Mutating a minibinder against a DksA C4-type domain protein

The target was a DksA C4-type domain-containing protein from an unclassified Thalassotalea, and the starting design was a helical minibinder of 94 residues. All structures and binding outcomes described here were computer predictions, not measurements.

Target sequence: MIDNKDLLEQFRRFIWQNKTANAIELSIETVDWNGSEPRLKYQVVKILPHDANEQQVEAAMQDLCANSNYFATCALCKKPELAGKMYDEYLCQRCAKSQ

Starting design: MSPPQRLRALVGSVEALSPREKERMAKFAYVFPDDGEALWEAVTRRLPGASPGMSAEEILRRVSSEEAARVLREEFEKAYAIASERILRRALLQ

Predicted structure:
Amino acid sequence: MIDNKDLLEQFRRFIWQNKTANAIELSIETVDWNGSEPRLKYQVVKILPHDANEQQVEAAMQDLCANSNYFATCALCKKPELAGKMYDEYLCQRCAKSQ
Amino acid sequence: MSPPQRLRALVGSVEALSPREKERMAKFAYVFPDDGEALWEAVTRRLPGASPGMSAEEILRRVSSEEAARVLREEFEKAYAIASERILRRALLQ
Repeated sequence: MIDNKDLLEQFRRFIWQNKTANAIELSIETVDWNGSEPRLKYQVVKILPHDANEQQVEAAMQDLCANSNYFATCALCKKPELAGKMYDEYLCQRCAKSQ
Repeated sequence: MSPPQRLRALVGSVEALSPREKERMAKFAYVFPDDGEALWEAVTRRLPGASPGMSAEEILRRVSSEEAARVLREEFEKAYAIASERILRRALLQ
């Protein structure tokens, strides 16, 4: 089991923040599996007002980290991973391959 | 284009497969390219008029989306079960 100090501490590095003239966009890296090759994409998963303060951004990031559609933990190696990079619901790709 | 890539291209083009099914099949062929190649060969042997050298577009001009989906589901579940047993067996030996 990963240390339970803070879900956001575990997953913050997977969330990219981009501030535009009109909004603060929170994005995660995903893989688009459609087609002959997987493609790396950044998916905007939350949009906040341009003038959102740090507390509002932090709360939004905490909500994202609790969403299992975006983040998972490998059942075998116990490491955090983006849901789109998991092999299945339980294993990361590395653990699946090594078996 | 390699057989696992051809499989992923076919899977992506078959509208009768759900998004979840497409993702499962594509990830499978990506993570296990040898199993993906075997799956591609098994599928193309069953689809009327298909051959391993054809593109997804060529195959789908000859075969309905529904028939392609049916054959893909059947062959994928067999291949997935074999790979899953292999994963489980090796994990239990650790």

The design sat across a site made largely of loops. At the binder's N-terminus, M1 rested on target S36. In helix 1, Q5 hydrogen-bonded to target E37, while R8 engaged S36 and formed a salt bridge with E37. Helix 2 laid E23, A26, K27 and Y30 against target W33, and its R20 paired with target E89. Binder V31 and F32 met target Y87 and residues nearby. Finally, binder I87, R90 and A91 in helix 5, with Q94 just beyond, gathered around the target's last residue, Q99.

Each mutant was made from the best design so far, called the parent, and compared with it. Mutations always refer to the binder.

1. The R8E, E23I mutant had a far lower predicted affinity than the parent. It could not be placed reliably on the target, so only the old contacts offered clues. R8E put a negative charge where arginine had paired with target E37, which may have caused repulsion. E23I put a β-branched side chain against target W33. Either or both could have been responsible, and the parent was kept.

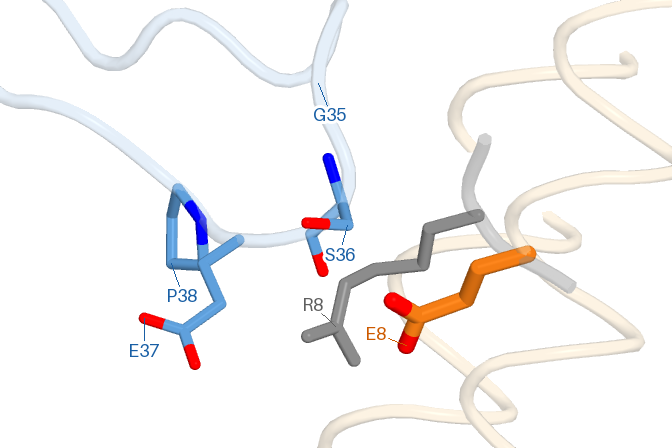
R8E is shown near target S36, E37 and P38, with the old side chain gray, the new one orange and target residues blue, as in all the close-ups. The close-ups each come from a single predicted structure, whose polar contacts are dashed; only those that persist from model to model count as bonds in the text.

2. Modelling placed K27E, Y30L far below the parent, and the complex was too uncertain to interpret. K27 had lain against target W33 and hydrogen-bonded to the backbone of M86, while Y30 had covered W33 and P38. Glutamate cannot donate a hydrogen bond as lysine does, and leucine lacks tyrosine's flat ring, so both mutations plausibly disturbed this patch. Neither was retained.

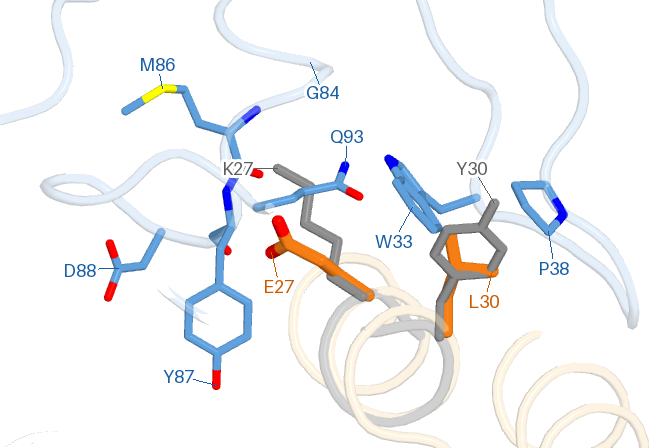
K27E and Y30L are laid onto the earlier design's pose, near target W33, P38, M86 and Y87.

3. All told, Q5H was predicted to bind about as well as the parent. Histidine took over glutamine's hydrogen bond to target E37, suggesting that either polar side chain could serve in this part of helix 1. Binder M1 slipped off target S36 at no evident cost. With nothing gained, the parent stayed.

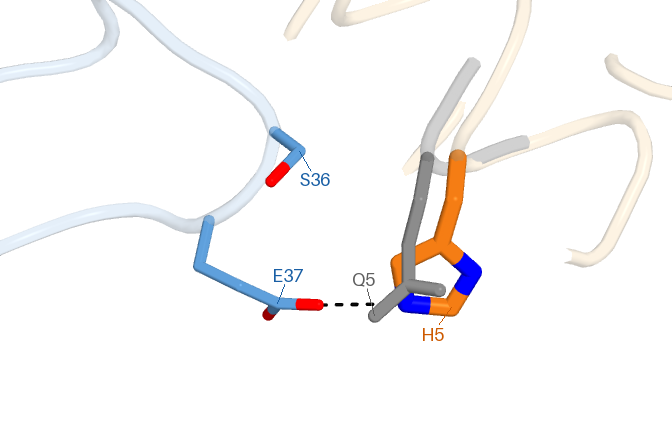
Q5H is shown beside target S36 and E37.

4. E23F was expected to leave the binder far less able to bind. Glutamate had rested against target W33, and an aromatic ring might seem a natural partner for tryptophan, yet no dependable binding mode emerged. The ring may have been too bulky for this spot on helix 2, or a polar tip may have been needed. The mutation was dropped.

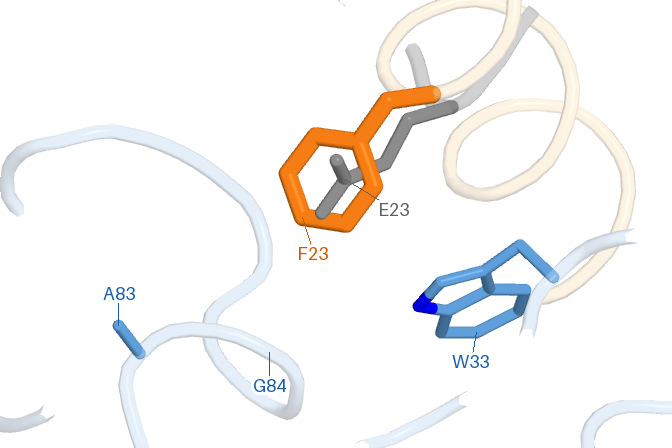
E23F is shown with target W33, A83 and G84.

5. For V31Y, computed affinity was lower than the parent's. Valine, at the end of helix 2, had packed against target Y87, Q93 and K97. Tyrosine kept these partners, reached W33 and added a hydrogen bond to Q93, while binder M1 left S36. The contacts did not explain the decline, though the larger ring may have been awkward to accommodate. Valine stayed.

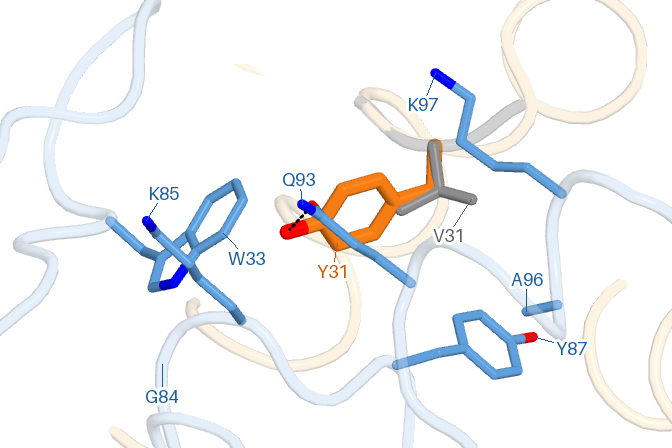
V31Y is shown among target W33, Y87, Q93 and K97.

6. Predictions put R8K, K27E far below the parent, with no trustworthy placement on the target. Lysine at position 8 preserved the positive charge next to target E37, whereas glutamate at 27 reversed a charge and removed the donor to the M86 backbone. K27E had also been part of mutant 2, which made it the likelier culprit, although it was never tested alone. Both mutations were discarded.

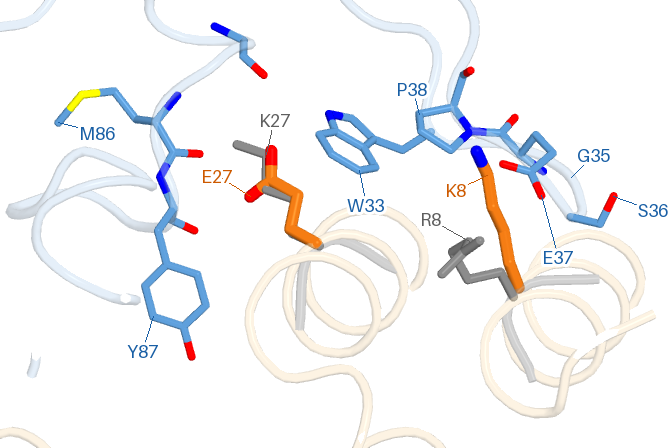
K27E and R8K are laid onto the earlier design's pose, near target W33, S36, E37 and M86.

7. Overall, E23Y was modelled as binding far more weakly than the parent. As with phenylalanine, the model found no convincing complex once a ring replaced the glutamate lying against target W33. Adding a polar hydroxyl did not rescue the ring, which suggested that size or shape was at least part of the problem. E23 was retained.

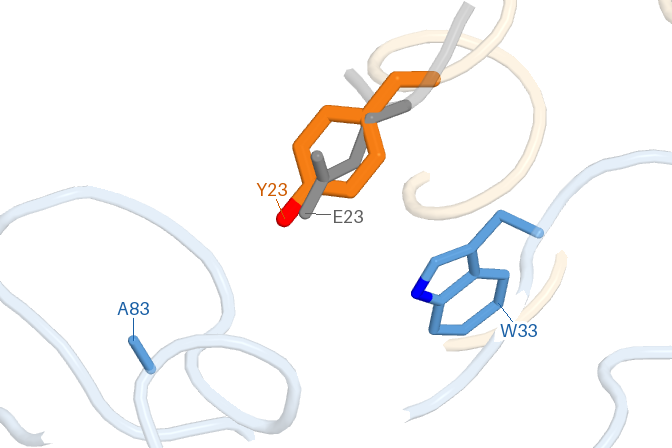
E23Y is shown with target W33 and A83.

8. I87L was predicted to make the binder less able to bind. Leucine kept isoleucine's contact with target Q99 and also touched A96. However, binder A91 and Q94 lost their hydrogen bonds to Q99, and M1 left S36. Moving the side chain's branch point may have shifted how helix 5 met the target's tail. The parent was unchanged.

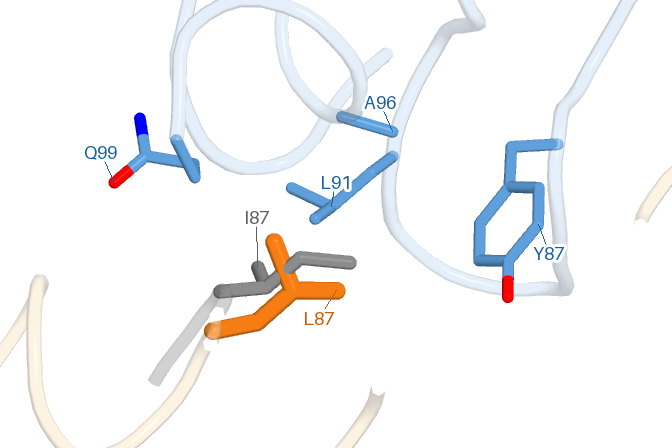
I87L is shown near target Y87, L91, A96 and Q99.

9. The A9S, A91R mutant had a higher predicted affinity than the parent. Position 9 only grazed target G35 and S36, before and after. A91 had bonded to target Q99 through its backbone, whereas the long arginine packed against L76 and hydrogen-bonded to S98 and the backbone of C95. Binder I87 and Q94 let go of Q99, and R90 lost its hydrogen bond there. Arginine's reach was the likelier source of the gain, though the mutations were not separated. This mutant became the parent.

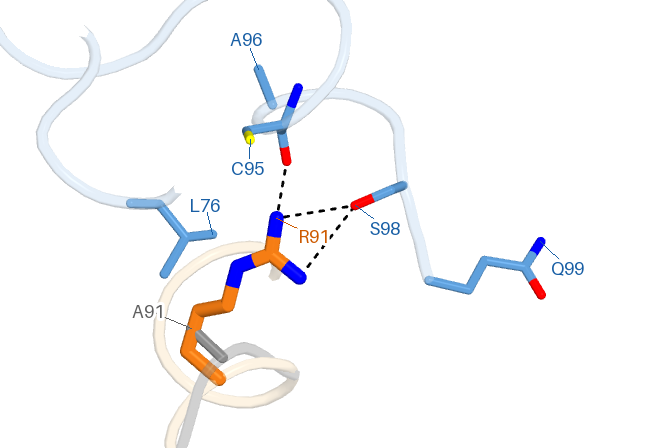
A91R is shown with target L76, C95, S98 and Q99.

10. The model placed R8P, R20L below the new parent. Proline still touched target S36 but gave up arginine's hydrogen bond and its contact with E37, and it may also have strained helix 1. Leucine at 20 lost the salt bridge to target E89 and found no lasting partner. Binder I87 picked up a contact with target A96. The cost could not be assigned to either mutation, and neither was kept.

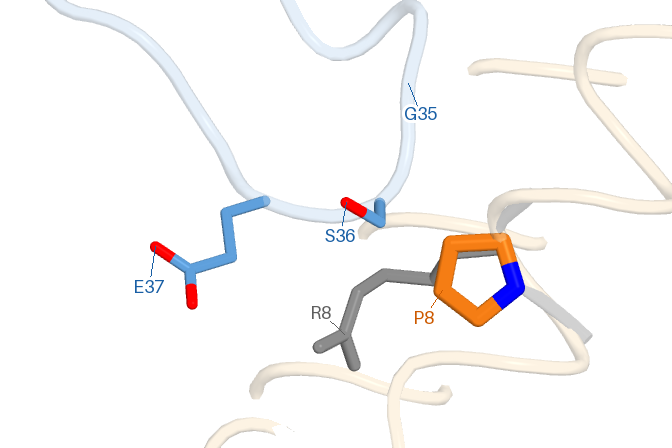
R8P is shown beside target G35, S36 and E37.

11. Taken together, A26L and R91Y were predicted to weaken binding. Leucine at 26 lay against target W33, as alanine had. Tyrosine at 91 preserved the contact with target L76 and the bond to the C95 backbone, but not the bond to S98, while binder I87 gained A96. Crowding at W33, or the loss of arginine's charge and flexibility, could have accounted for the result. The parent stood.

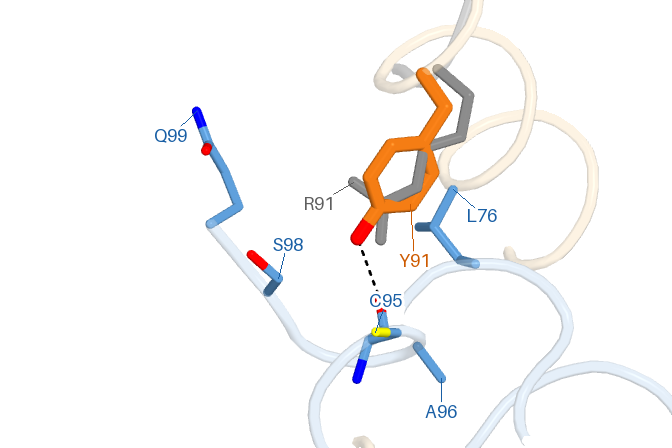
R91Y is shown with target L76, C95 and S98.

12. M54L was expected to leave the binder about as able to bind as before. This loop position had no persistent contact with the target as either methionine or leucine, so a similar hydrophobic side chain had little to alter. Binder I87 again touched target A96, with no clear benefit. The mutation was not carried forward.

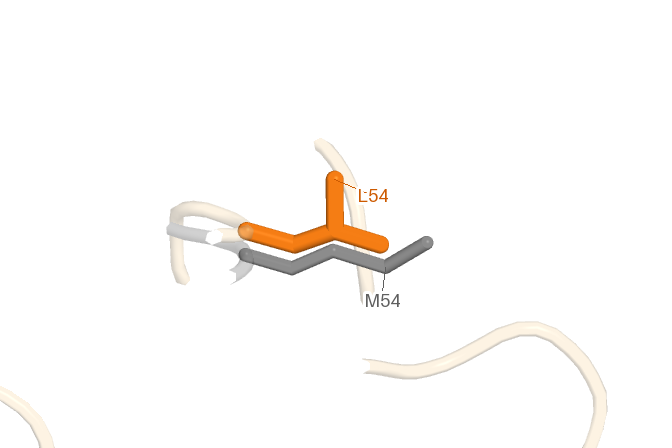
M54L is shown with no target residue near enough to be drawn.

13. For E23Q, A26S, predicted affinity was similar to the parent's. Both new residues still packed against target W33, and serine added a hydrogen bond to its backbone. Unless the two effects cancelled, position 23 did not need a negative charge so long as it kept a glutamate-like shape, and position 26 accepted a small polar group. The parent was retained.

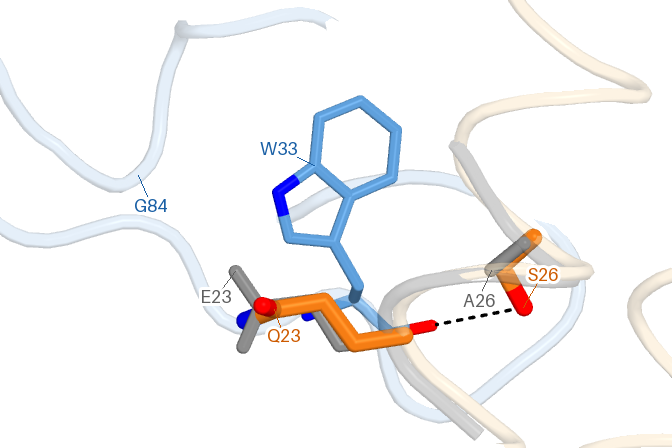
E23Q and A26S are shown with target W33 and G84.

14. Computation put R90A, R91D far below the parent. Alanine at 90 still touched target Q99, but the short aspartate at 91 merely brushed L76 and Q99 and lost the bonds to C95 and S98. New contacts from binder I87 to target L91 and Q99 did not make up for this. Replacing both arginines probably stripped helix 5 of reach and hydrogen-bond donors, and left an acid near the target's C-terminal carboxylate. Both arginines stayed.

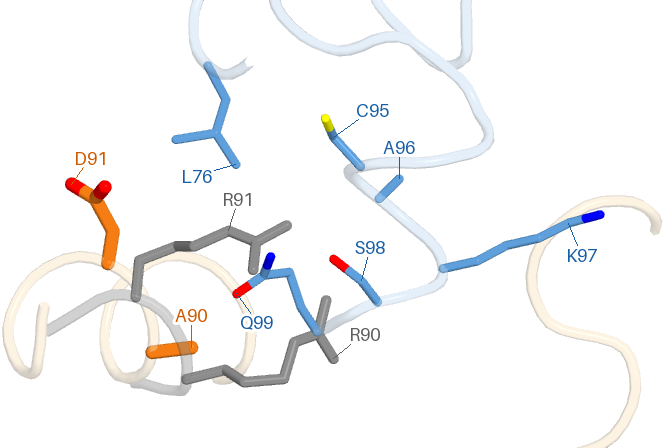
R90A and R91D are shown near target L76, C95, S98 and Q99.

15. All told, R8M was predicted to bind more strongly than the parent. Methionine gave up the salt bridge to target E37 and the hydrogen bond to S36, and instead packed against W33, S36 and E37. Because this was a single mutation, it showed that the model did not require the salt bridge. A flexible nonpolar chain may have fitted the loop well while costing less to shield from water. This mutant became the parent.

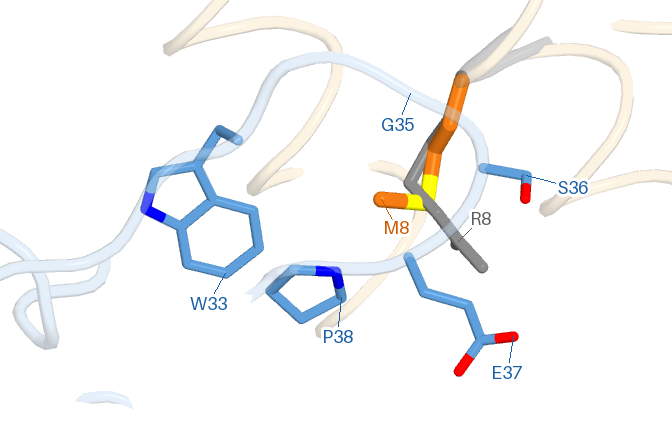
R8M is shown against target W33, S36 and E37.

16. The M1H, G12T pair was expected to leave the binder far less able to bind. Histidine lost methionine's contact with target S36. Threonine at 12 only skimmed N34 and G35, where glycine had skimmed N34, and binder M8 came away from W33 and E37. Since the M1 contact had been lost harmlessly in mutant 3, the branched threonine was the stronger suspect, perhaps nudging helix 1 off the loop. Neither mutation was kept.

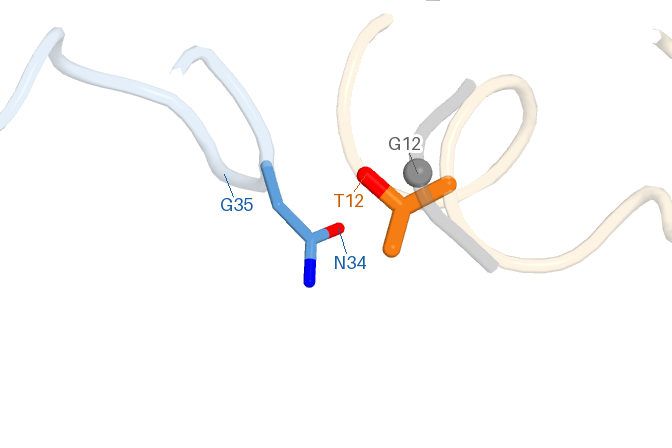
G12T is shown beside target N34 and G35.

17. The G12A, F32L mutant had a higher computed affinity than the parent. Alanine packed against target N34, which glycine had scarcely reached, and its small methyl group may also have steadied helix 1. Leucine, in the loop after helix 2, kept phenylalanine's contact with target Y87 but not with A96, and binder F28 now met Y87 too. Either mutation could have supplied the gain, and both were carried forward.

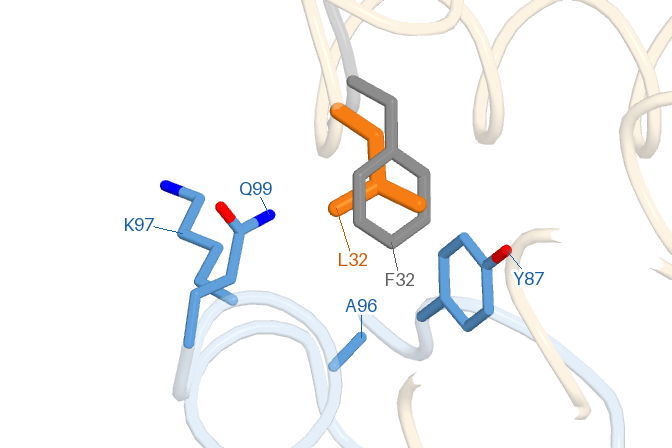
F32L is shown near target Y87, A96, K97 and Q99.

Mutant 17 was the best design overall. It carried R8M, A9S, G12A, F32L and A91R, and was predicted to bind far better than the start, with a confidently modelled interface. Some contacts had shifted along the way. M8 now lay on target S36 and E37, R91 kept only its packing against L76, and R90 hydrogen-bonded to the S98 backbone. Binder Y80 also touched target Y87 and bonded to D88.

Final design: MSPPQRLMSLVASVEALSPREKERMAKFAYVLPDDGEALWEAVTRRLPGASPGMSAEEILRRVSSEEAARVLREEFEKAYAIASERILRRRLLQ

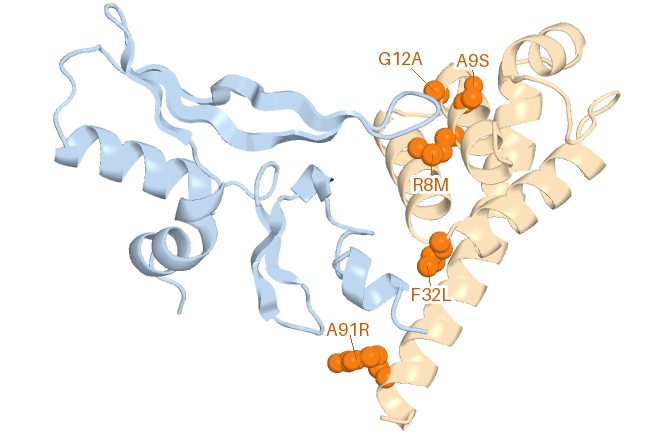
The whole final complex is shown with the target pale blue, the binder pale orange and the side chains that differ from the start as orange spheres.

The predictions favored a binder that fitted closely around target W33 and Y87. Against W33, the preferred set was glutamate or glutamine at 23, a small residue at 26, lysine at 27 to bond with the target backbone, and tyrosine at 30. Around Y87, it was the native F28 with compact hydrophobic residues at 31 and 32. Along target N34 to E37, methionine at 8 and alanine at 12 did best. At the other end, the favored design kept R20 opposite target E89 and I87 against target L91 and A96, with long, positively charged arginines at 90 and 91 reaching L76 and the target's tail.

The predictions argued against aromatic rings at 23, tyrosine at 31 and leucine at 87. Less certainly, because they came in paired mutants, they also disfavored acids at 8, 27 and 91, proline at 8, and β-branched residues at 12 and 23. Throughout, a well-fitting side chain appeared to matter more than simply adding contacts.